Here is the target, a ParB/Sulfiredoxin domain-containing protein: MGKTYSVDALLDLTRNTPVVDFDLKRVTWMIDDDYDVKRMRAADISVPIIVTQLPTGEWVTLDGYHRVIKAAWQEKRKTIPAKIVTPQMLKTL
Here is the starting binder, a nanobody, with both chains numbered sequentially: QVQLVESGGGSVQAGGSLRLSCVASGDILSFWLVGWFRQAPGKEREGVAALLVEIGSTYYADSVKGRFTVSLDNAKNTVYLQMNSLKPEDTALYYCAADKRPIDGTLYPSDYRYWGQGTQVTVSA

This is the structural model for those sequences.
Amino acid sequence: MGKTYSVDALLDLTRNTPVVDFDLKRVTWMIDDDYDVKRMRAADISVPIIVTQLPTGEWVTLDGYHRVIKAAWQEKRKTIPAKIVTPQMLKTL
Amino acid sequence: QVQLVESGGGSVQAGGSLRLSCVASGDILSFWLVGWFRQAPGKEREGVAALLVEIGSTYYADSVKGRFTVSLDNAKNTVYLQMNSLKPEDTALYYCAADKRPIDGTLYPSDYRYWGQGTQVTVSA
């Protein structure tokens, strides 16, 4: 079981992290059709998501779950702006 | 079918501590998201703490930050909520909840598909 951290610390850590175009296919495994429609519709997909890659290879959002749903399923995008956080960066929290 | 069972509730004076436990009858590692919620009489269920299992991200309601800690013991299939510096305002029925999706930043009950039956916490002045 790894170290824990707050979402506020994550946002501060990533203030200056570069934004890249991120392949949504890497994270659509997380979502299914049982989601909060109001939160999805309200999501702003121009706001970069924050993602990390688990040691087992899976990508997960640390911030932006509903933005992924909107971008992939409503807007039919292939990419979304994202900030990538490494496990090494998370350990500084 | 996975069942979540809470325990550890009780009565305590303000300033005291309690540790809640939530035991899963199935494999707790099948969940990506675990959390604690509470409901006082006449109020809506509100999020208290959540943990993204593999990642370690924790989320806390502002009212409990610094006082409550969520954690997971994989070997015992148990999620814990350590509650320190308890206040009368913390009096509520506390629920363990879980979901198989790694939904970030969520203290929203609607994001959780699996729920326990609750354990009562009462904090007297």

Every structure and every effect discussed here is computed rather than measured, each effect resting on how a structure prediction model scores the interface.

## Mutant 1: position 108

Gain, loss or no change from p.Tyr108Trp? The residue sits in CDR3, where the starting Tyr108 lies against the target's Arg39.

No change, by prediction. Trp108 rests on the same Arg39, so one large aromatic side chain seems to do the work of the other. The starting design remains the current lead.

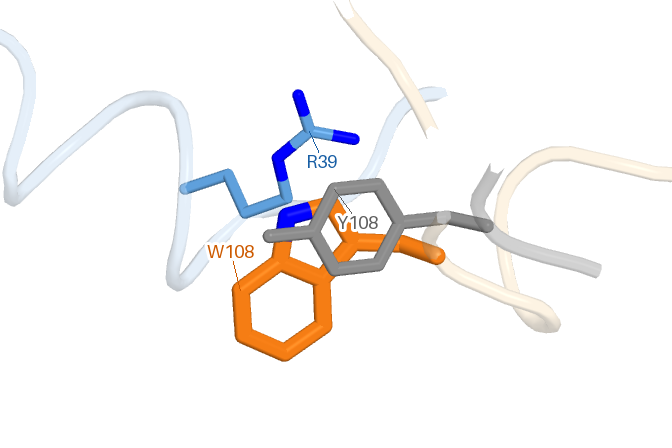
Close-up of p.Tyr108Trp with the target's Arg39; the old side chain is gray, the new one orange and the target's residues blue. Throughout, dashed lines are the polar contacts of just the one model drawn; the text goes by what most predictions agree on, which may be fewer bonds.

## Mutant 2: position 57

True or false: compared with the current lead, p.Ser57Val changes binding to the target very little? Ser57, in CDR2, touches the target's Tyr5 and hydrogen-bonds to it.

True, as far as the model can tell. Val57 gives up the hydrogen bond but still touches Tyr5. Perhaps the greasier contact offsets the lost polar one. The lead does not change.

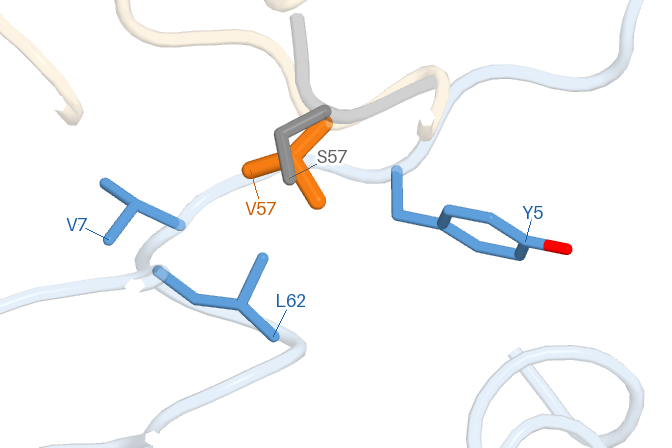
Close-up of p.Ser57Val with the target's Tyr5, Val7 and Leu62.

## Mutant 3: positions 102 and 108

Would you please tell me where p.Pro102Tyr + p.Tyr108Trp stands relative to the current lead in binding the target? Both mutations are in CDR3. Pro102 touches the target's Met30, and Tyr108 touches Arg39.

Behind it, the model predicts, and the lead stays. The model no longer settles on a trustworthy placement, so there are no new contacts to read. Trp108 alone made no difference, which points toward Tyr102 or the pairing, but the contacts can't explain the loss.

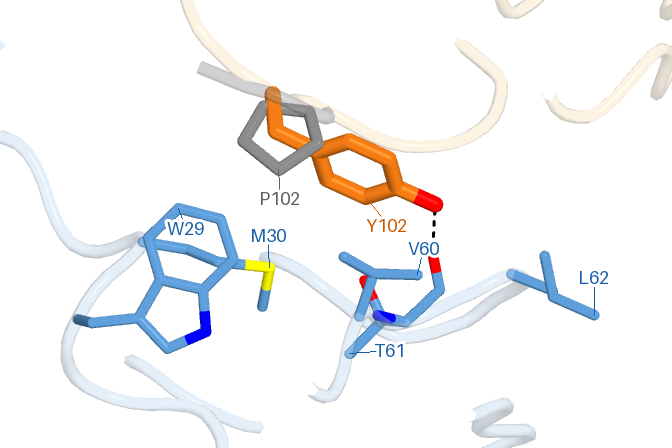
Close-up of p.Pro102Tyr with the target's Trp29, Met30, Val60, Thr61 and Leu62.

## Mutant 4: positions 55, 57 and 58

Say we engineer p.Ile55Phe + p.Ser57Val + p.Thr58Val into the CDR2 of the binder. Gain, loss, or no real change in binding? Ile55 touches the target's Val60 and Leu62. Ser57 hydrogen-bonds to Tyr5. Thr58 touches Thr4, pairs backbone to backbone with Tyr5, and adds a side-chain hydrogen bond to Tyr5's backbone.

A gain is predicted, and this triple mutant becomes the current lead. Phe55 now touches Thr52, Leu54, Val60 and Leu62, and its backbone hydrogen-bonds to Tyr5. Val57 reaches Tyr5 and Val7, while Val58 keeps Thr4 and the backbone pairing. A larger, greasier surface against a greasy patch is the likely reason. Val57 alone was neutral, so the gain probably needs Phe55, Val58 or the combination.

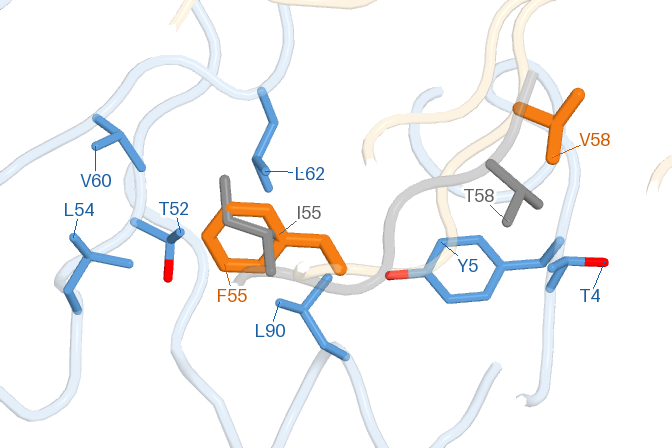
Close-up of p.Ile55Phe and p.Thr58Val with the target's Thr4, Tyr5, Thr52, Leu54, Val60, Leu62 and Leu90.

## Mutant 5: positions 58, 106 and 111

Gain, loss or no change from p.Val58Phe + p.Thr106Tyr + p.Asp111Glu? Val58 touches the target's Thr4 and pairs through its backbone with Tyr5 and Val7. In CDR3, Thr106 hydrogen-bonds to Arg39, and Asp111 forms a salt bridge with Arg39 while sitting near the like-charged Asp36.

A large loss is predicted, and the lead stands. The modelled complex is too uncertain to give contacts. All three new side chains are bigger than the old ones, so crowding is possible, but nothing here separates their effects.

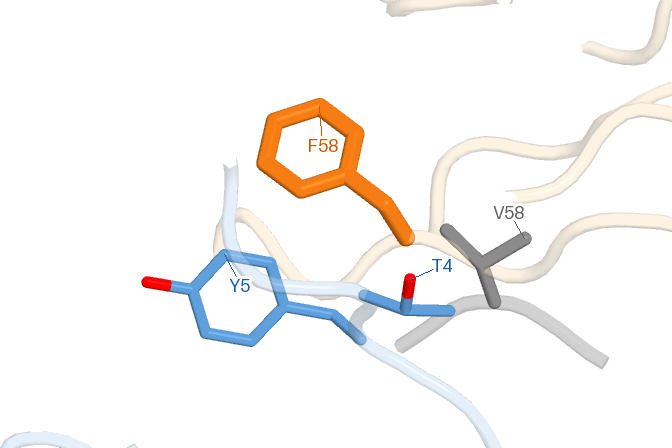
Close-up of p.Val58Phe with the target's Thr4 and Tyr5.

## Mutant 6: positions 58 and 108

True or false: compared with the current lead, p.Val58Ile + p.Tyr108Asp changes binding to the target very little? Val58 holds its place against Thr4, with backbone pairing to Tyr5 and Val7. Tyr108 lies on Arg39.

False; predicted binding deteriorates sharply, and the lead is kept. Ile58 retains the old contacts and adds Tyr5, whereas Asp108 has no lasting contact with the target. An acidic residue may suit this area poorly, since the target's Asp32, Asp34 and Asp36 are nearby. Still, the two mutations came together.

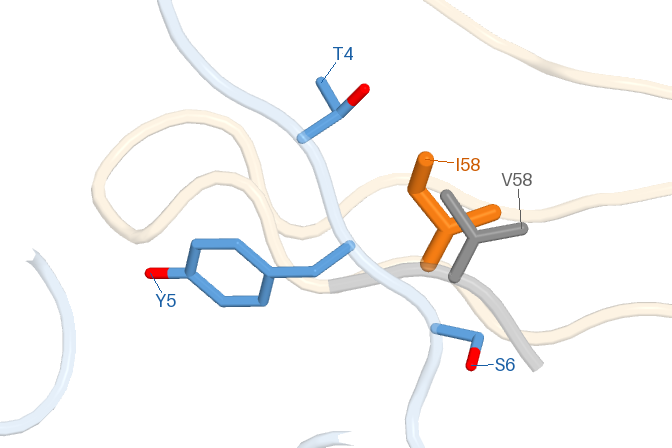
Close-up of p.Val58Ile with the target's Thr4, Tyr5 and Ser6.

## Mutant 7: positions 51 and 56

Would you please tell me where p.Leu51Ile + p.Gly56Ser stands relative to the current lead in binding the target? Both are in CDR2. Leu51 only grazes the target's Thr4, while Gly56 pairs backbone to backbone with Tyr5.

Behind it, by prediction, so the lead is unchanged. Ile51 still only grazes Thr4. Ser56 keeps the backbone pairing and touches Thr4. Elsewhere, Val57 loses Tyr5 and Thr106 loses its hydrogen bond to Arg39. Those losses may outweigh the small additions, though neither mutation can be singled out.

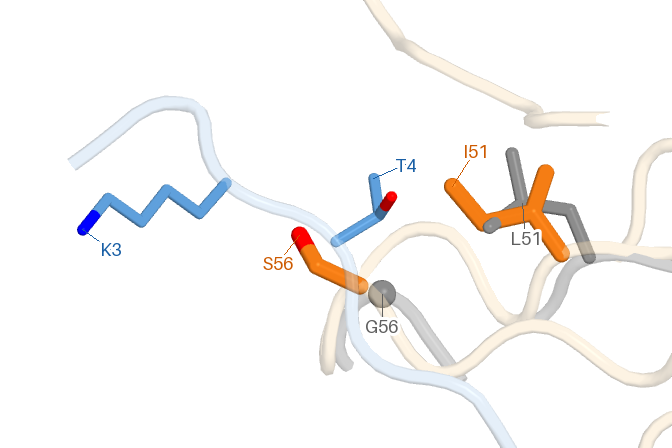
Close-up of p.Leu51Ile and p.Gly56Ser with the target's Lys3 and Thr4.

## Mutant 8: positions 55 and 104

Say we engineer p.Phe55Met + p.Asp104Leu into the binder. Gain, loss, or no real change in binding? Phe55 fills the patch of Thr52, Leu54, Val60 and Leu62. Asp104, in CDR3, hydrogen-bonds to the target's Thr61 and to the backbones of Gly64 and Tyr65. It also touches Leu62, Asp63 and Tyr65, despite sharing a negative charge with Asp63.

A large loss is predicted, and the lead holds. No reliable placement emerges for either new side chain. Leu104 cannot make the side-chain hydrogen bonds of Asp104, which is a plausible part of the cost; Met55 may contribute too.

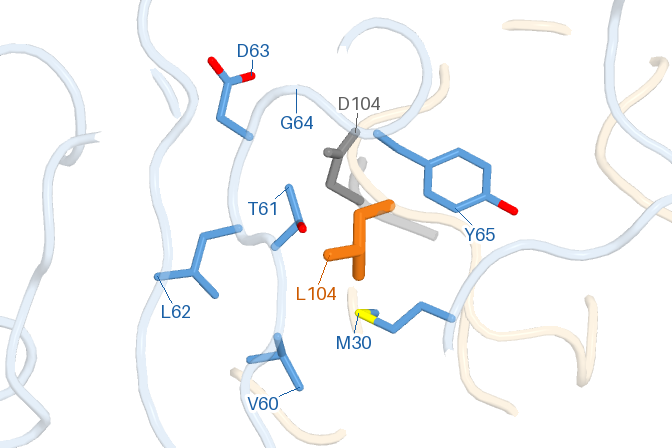
Close-up of p.Asp104Leu with the target's Met30, Val60, Thr61, Leu62, Asp63, Gly64 and Tyr65.

## Mutant 9: positions 101, 103 and 104

Gain, loss or no change from p.Arg101Lys + p.Ile103Val + p.Asp104Met, all in CDR3? Arg101 touches the target's Asp32, forms a salt bridge with Asp34 and hydrogen-bonds to Asp34's backbone. Ile103 touches Tyr65. Asp104 has the hydrogen-bond network just described.

A large loss, the model predicts, and the lead survives. Again the complex is not placed with confidence. Lys101 keeps the positive charge and Val103 stays greasy, but Met104 loses the acid's hydrogen-bonding ability. That makes position 104 a suspect, not a proven cause.

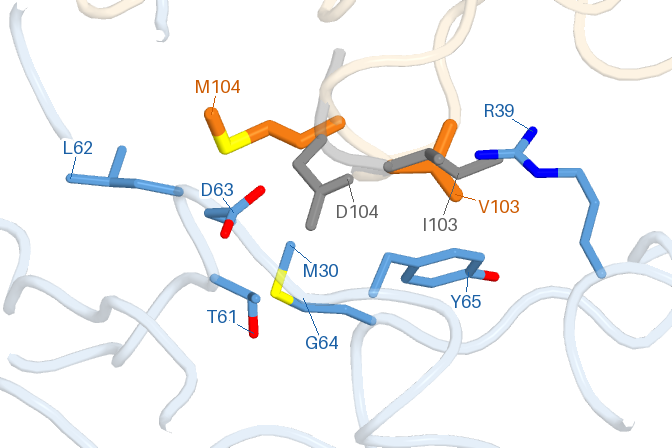
Close-up of p.Ile103Val and p.Asp104Met with the target's Met30, Arg39, Thr61, Leu62, Asp63, Gly64 and Tyr65.

## Mutant 10: positions 101, 110 and 113

True or false: compared with the current lead, p.Arg101Tyr + p.Ser110Ala + p.Arg113Tyr changes binding to the target very little? Arg101 engages Asp32 and Asp34, Ser110 hydrogen-bonds to Asp36, and Arg113 forms salt bridges with Asp32 and Asp34. All three binder residues are in CDR3.

False; binding is predicted to deteriorate greatly, and the lead remains. The model offers no dependable pose. Two positive charges facing an acidic stretch of the target are gone, a likely reason, though the three mutations share the blame.

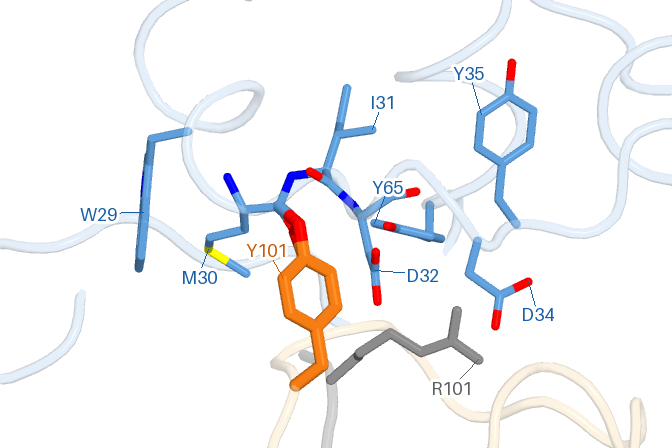
Close-up of p.Arg101Tyr with the target's Trp29, Met30, Ile31, Asp32, Asp34, Tyr35 and Tyr65.

## Mutant 11: positions 32, 55 and 103

Would you please tell me where p.Trp32Ile + p.Phe55Tyr + p.Ile103Tyr stands relative to the current lead in binding the target? Trp32, in CDR1, touches the target's Leu54 and Val60. Phe55 covers the same patch and more, and Ile103 touches Tyr65.

Far behind it, by prediction; the lead is retained. The predicted arrangement is too doubtful to read. Ile32 gives up a broad aromatic surface and Tyr55 brings a polar group to a greasy patch. Either could hurt, but the test can't say which does.

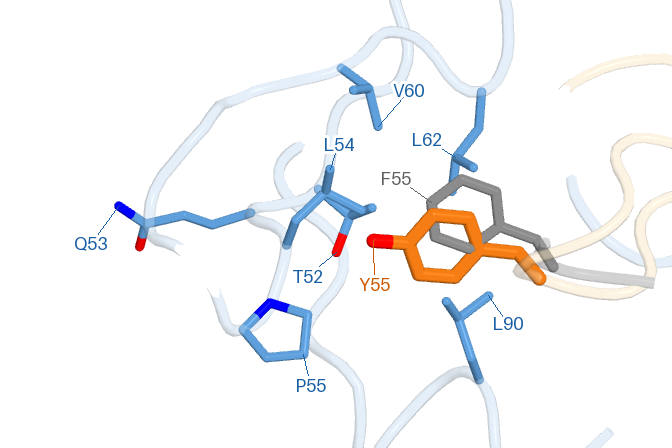
Close-up of p.Phe55Tyr with the target's Thr52, Gln53, Leu54, Pro55, Val60, Leu62 and Leu90.

## Mutant 12: positions 57 and 58

Say we engineer p.Val57Leu + p.Val58Thr into the binder. Gain, loss, or no real change in binding? Val57 touches the target's Tyr5 and Val7. Val58 touches Thr4 and pairs through its backbone with Tyr5 and Val7.

A loss is predicted, so the lead carries on. Yet Leu57 touches more: Tyr5, Ser6, Val7, Leu10 and Leu62. Thr58 keeps the old contacts and adds side-chain hydrogen bonds to the backbones of Tyr5 and Ser6. Meanwhile, Leu52, Tyr60 and Val70 of the binder each lose a contact. The contact changes point both ways and don't settle the matter.

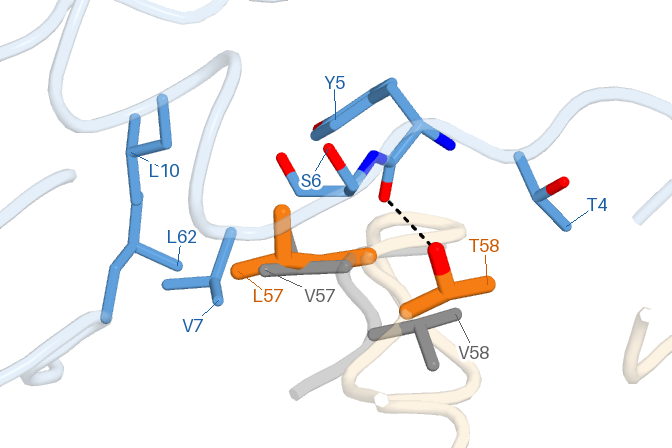
Close-up of p.Val57Leu and p.Val58Thr with the target's Thr4, Tyr5, Ser6, Val7, Leu10 and Leu62.

## Mutant 13: positions 54, 55 and 111

Gain, loss or no change from p.Glu54Asp + p.Phe55Tyr + p.Asp111Arg? Glu54, in CDR2, has only a marginal contact with the target's Leu54. Phe55 sits in its greasy patch, and Asp111 forms a salt bridge with Arg39.

Loss, the model predicts, and the lead stays in place. Asp54 makes no lasting contact. Tyr55 touches Thr52, Leu62 and Leu90 but loses Leu54, Val60 and the backbone hydrogen bond to Tyr5. Arg111 takes up a salt bridge with Asp32, while the binder's Arg101 loses its contact there. Perhaps the two positive side chains compete for the same acid.

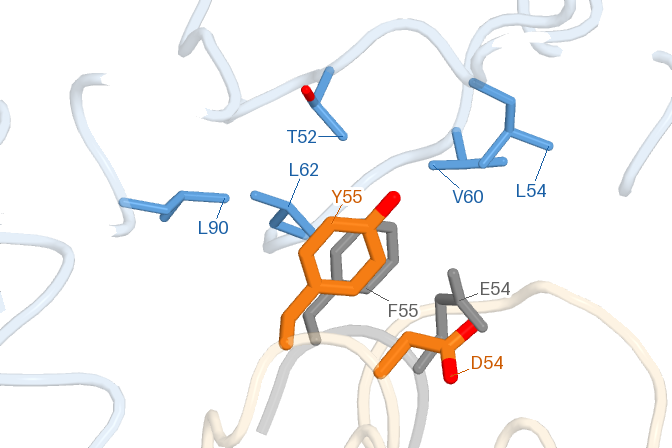
Close-up of p.Glu54Asp and p.Phe55Tyr with the target's Thr52, Leu54, Val60, Leu62 and Leu90.

## Mutant 14: positions 56 and 101

True or false: compared with the current lead, p.Gly56Arg + p.Arg101Ala changes binding to the target very little? Gly56 pairs with Tyr5 through its backbone, and Arg101 engages Asp32 and Asp34.

False; predicted binding deteriorates, and the lead keeps its place. Arg56 preserves the pairing and touches Gly2 and Thr4, but Ala101 reaches nothing steadily. Arg113 also loses its salt bridge with Asp32. Losing positive charge opposite the acids is the likelier cost, though the two mutations are not separated.

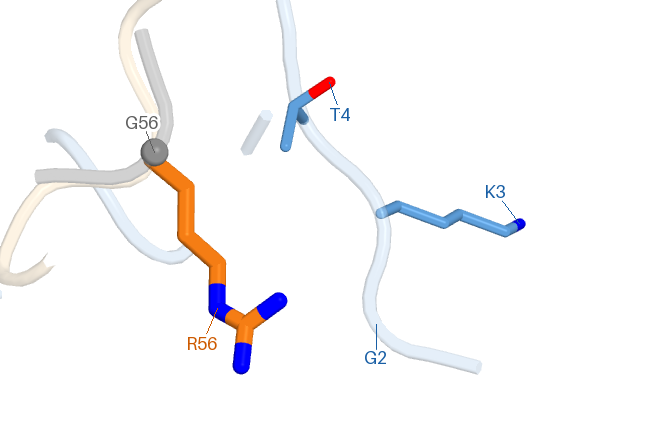
Close-up of p.Gly56Arg with the target's Gly2, Lys3 and Thr4.

## Mutant 15: positions 29 and 102

Would you please tell me where p.Leu29Arg + p.Pro102Tyr stands relative to the current lead in binding the target? Leu29, in CDR1, has no steady contact with the target. Pro102 touches Trp29 and Met30.

Ahead of it, by prediction, and this double mutant is the new current lead. Arg29 still touches nothing steadily. Tyr102 meets the same Trp29 and Met30, and Phe55 gains Leu90. An aromatic ring may suit Trp29 and Met30 better than proline does, but Arg29 came along too. Notice that Tyr102 was in a losing pair earlier, on a different background.

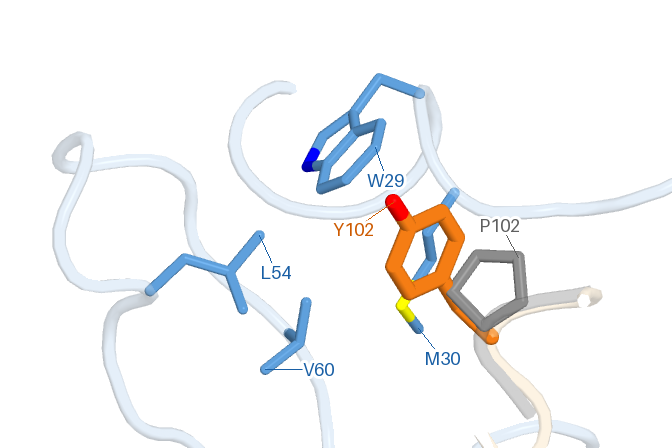
Close-up of p.Pro102Tyr with the target's Trp29, Met30, Leu54 and Val60.

## Mutant 16: position 108

Say we engineer p.Tyr108Arg into the binder. Gain, loss, or no real change in binding? Tyr108 still lies on the target's Arg39.

A gain is predicted, from a single mutation, and it becomes the current lead. Arg108 leaves Arg39 and touches Asp36 instead. Arg101 now has a salt bridge with Asp32, and Gly105 gains a backbone hydrogen bond to Arg39, although Asp111 loses its salt bridge there. The likely reason is charge: a positive side chain moves away from a positive residue and toward an acidic one.

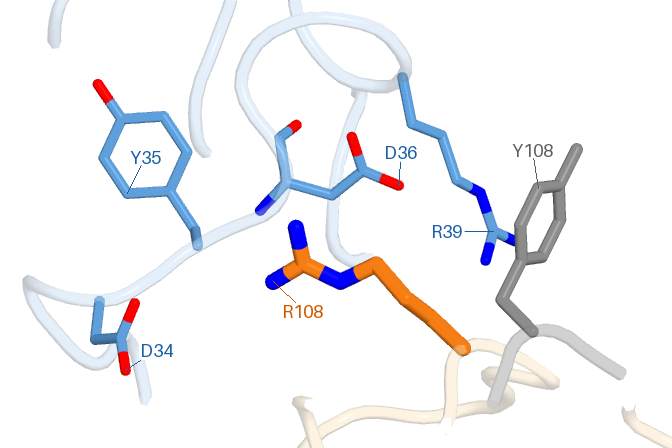
Close-up of p.Tyr108Arg with the target's Asp34, Tyr35, Asp36 and Arg39.

## Mutant 17: position 101

Gain, loss or no change from p.Arg101Pro? In the current lead, Arg101 touches the target's Asp32 and forms a salt bridge with it.

A large loss is predicted, and the lead stays as it is. The model gives no confident placement for the complex. Proline cannot carry the positive charge, and it also stiffens the backbone; either may matter. This time no companion mutation clouds the result.

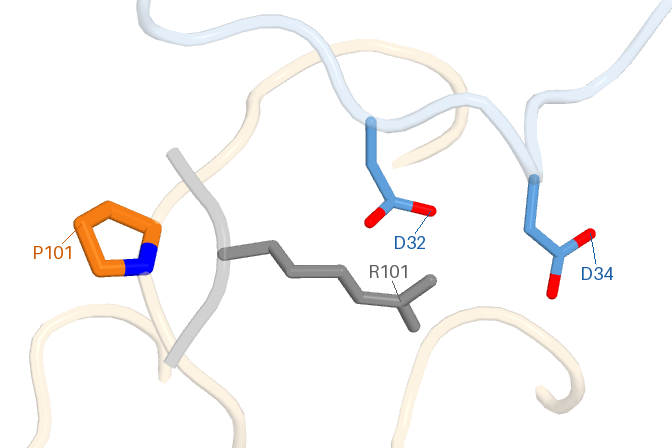
Close-up of p.Arg101Pro, laid onto the earlier design's pose, with the target's Asp32 and Asp34.

## Mutant 18: position 55

True or false: compared with the current lead, p.Phe55Asn changes binding to the target very little? Phe55 touches Thr52, Leu54, Val60, Leu62 and Leu90, and its backbone hydrogen-bonds to Tyr5.

False; binding is predicted to deteriorate greatly, and the lead is not replaced. Asn55 keeps the backbone hydrogen bond but, of the five side-chain contacts, only Leu62. Trp32 also loses Val60, and Tyr102 loses Trp29. A small polar side chain is probably a poor filler for a greasy patch.

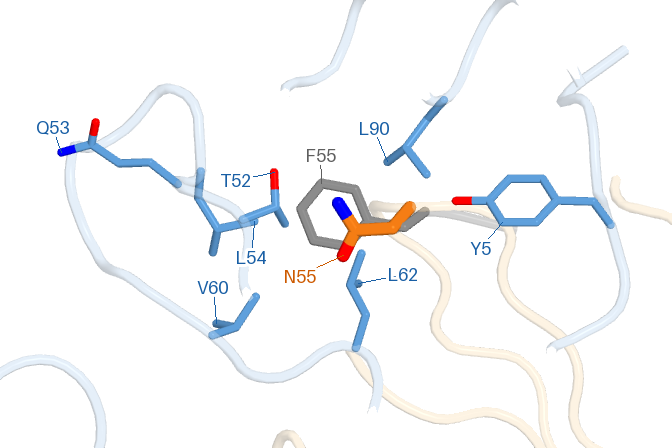
Close-up of p.Phe55Asn with the target's Tyr5, Thr52, Gln53, Leu54, Val60, Leu62 and Leu90.

## Where the design ends

The overall best is the lead from mutant 16, which carries p.Leu29Arg + p.Ile55Phe + p.Ser57Val + p.Thr58Val + p.Pro102Tyr + p.Tyr108Arg and is predicted to bind far better than the start: QVQLVESGGGSVQAGGSLRLSCVASGDIRSFWLVGWFRQAPGKEREGVAALLVEFGVVYYADSVKGRFTVSLDNAKNTVYLQMNSLKPEDTALYYCAADKRYIDGTLRPSDYRYWGQGTQVTVSA

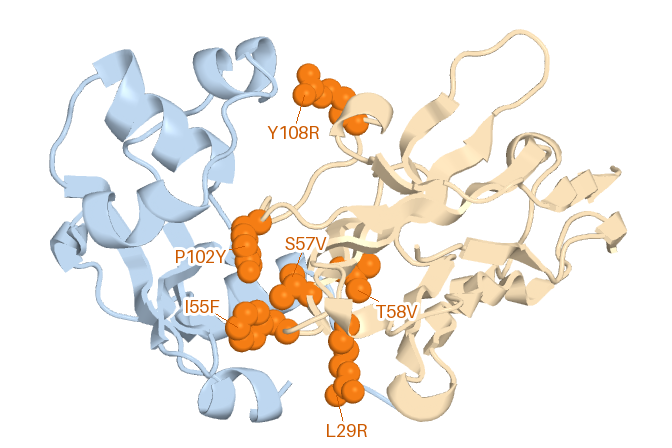
The whole final complex, with the target pale blue, the binder pale orange, and the side chains that differ from the start shown as orange spheres.

## What this target wants from a binder

What do the predictions favor? First, a large, greasy aromatic at position 55, set against the target's Thr52, Leu54, Val60, Leu62 and Leu90. Asn there fails on its own; Met and Tyr appear only in losing combinations. Trp32 supports the same patch and is best left alone.

Next, position 58 favors a compact, greasy residue beside Thr4, with its backbone paired to the target's edge at Tyr5 and Val7. Val serves in the lead, while Phe, Ile and Thr all arrived in losing company. Val57 is acceptable, but its own contribution looks neutral.

In CDR3, keep positive charge facing the target's acidic loop. Arg101 is the firmest case, because Pro alone is very costly there, and Arg108 helps on its own. Avoid an acid at 108, with the caution that Asp was tested only alongside another mutation. Keep Asp104 for its hydrogen bonds around Thr61, Gly64 and Tyr65; both greasy replacements sat in mutants predicted to be far worse.

Finally, Tyr102 seems to suit Trp29 and Met30, but its benefit is tied to Arg29 and to the background. And a longer contact list is no guarantee: the Leu57 and Thr58 pair gained contacts and still lost ground.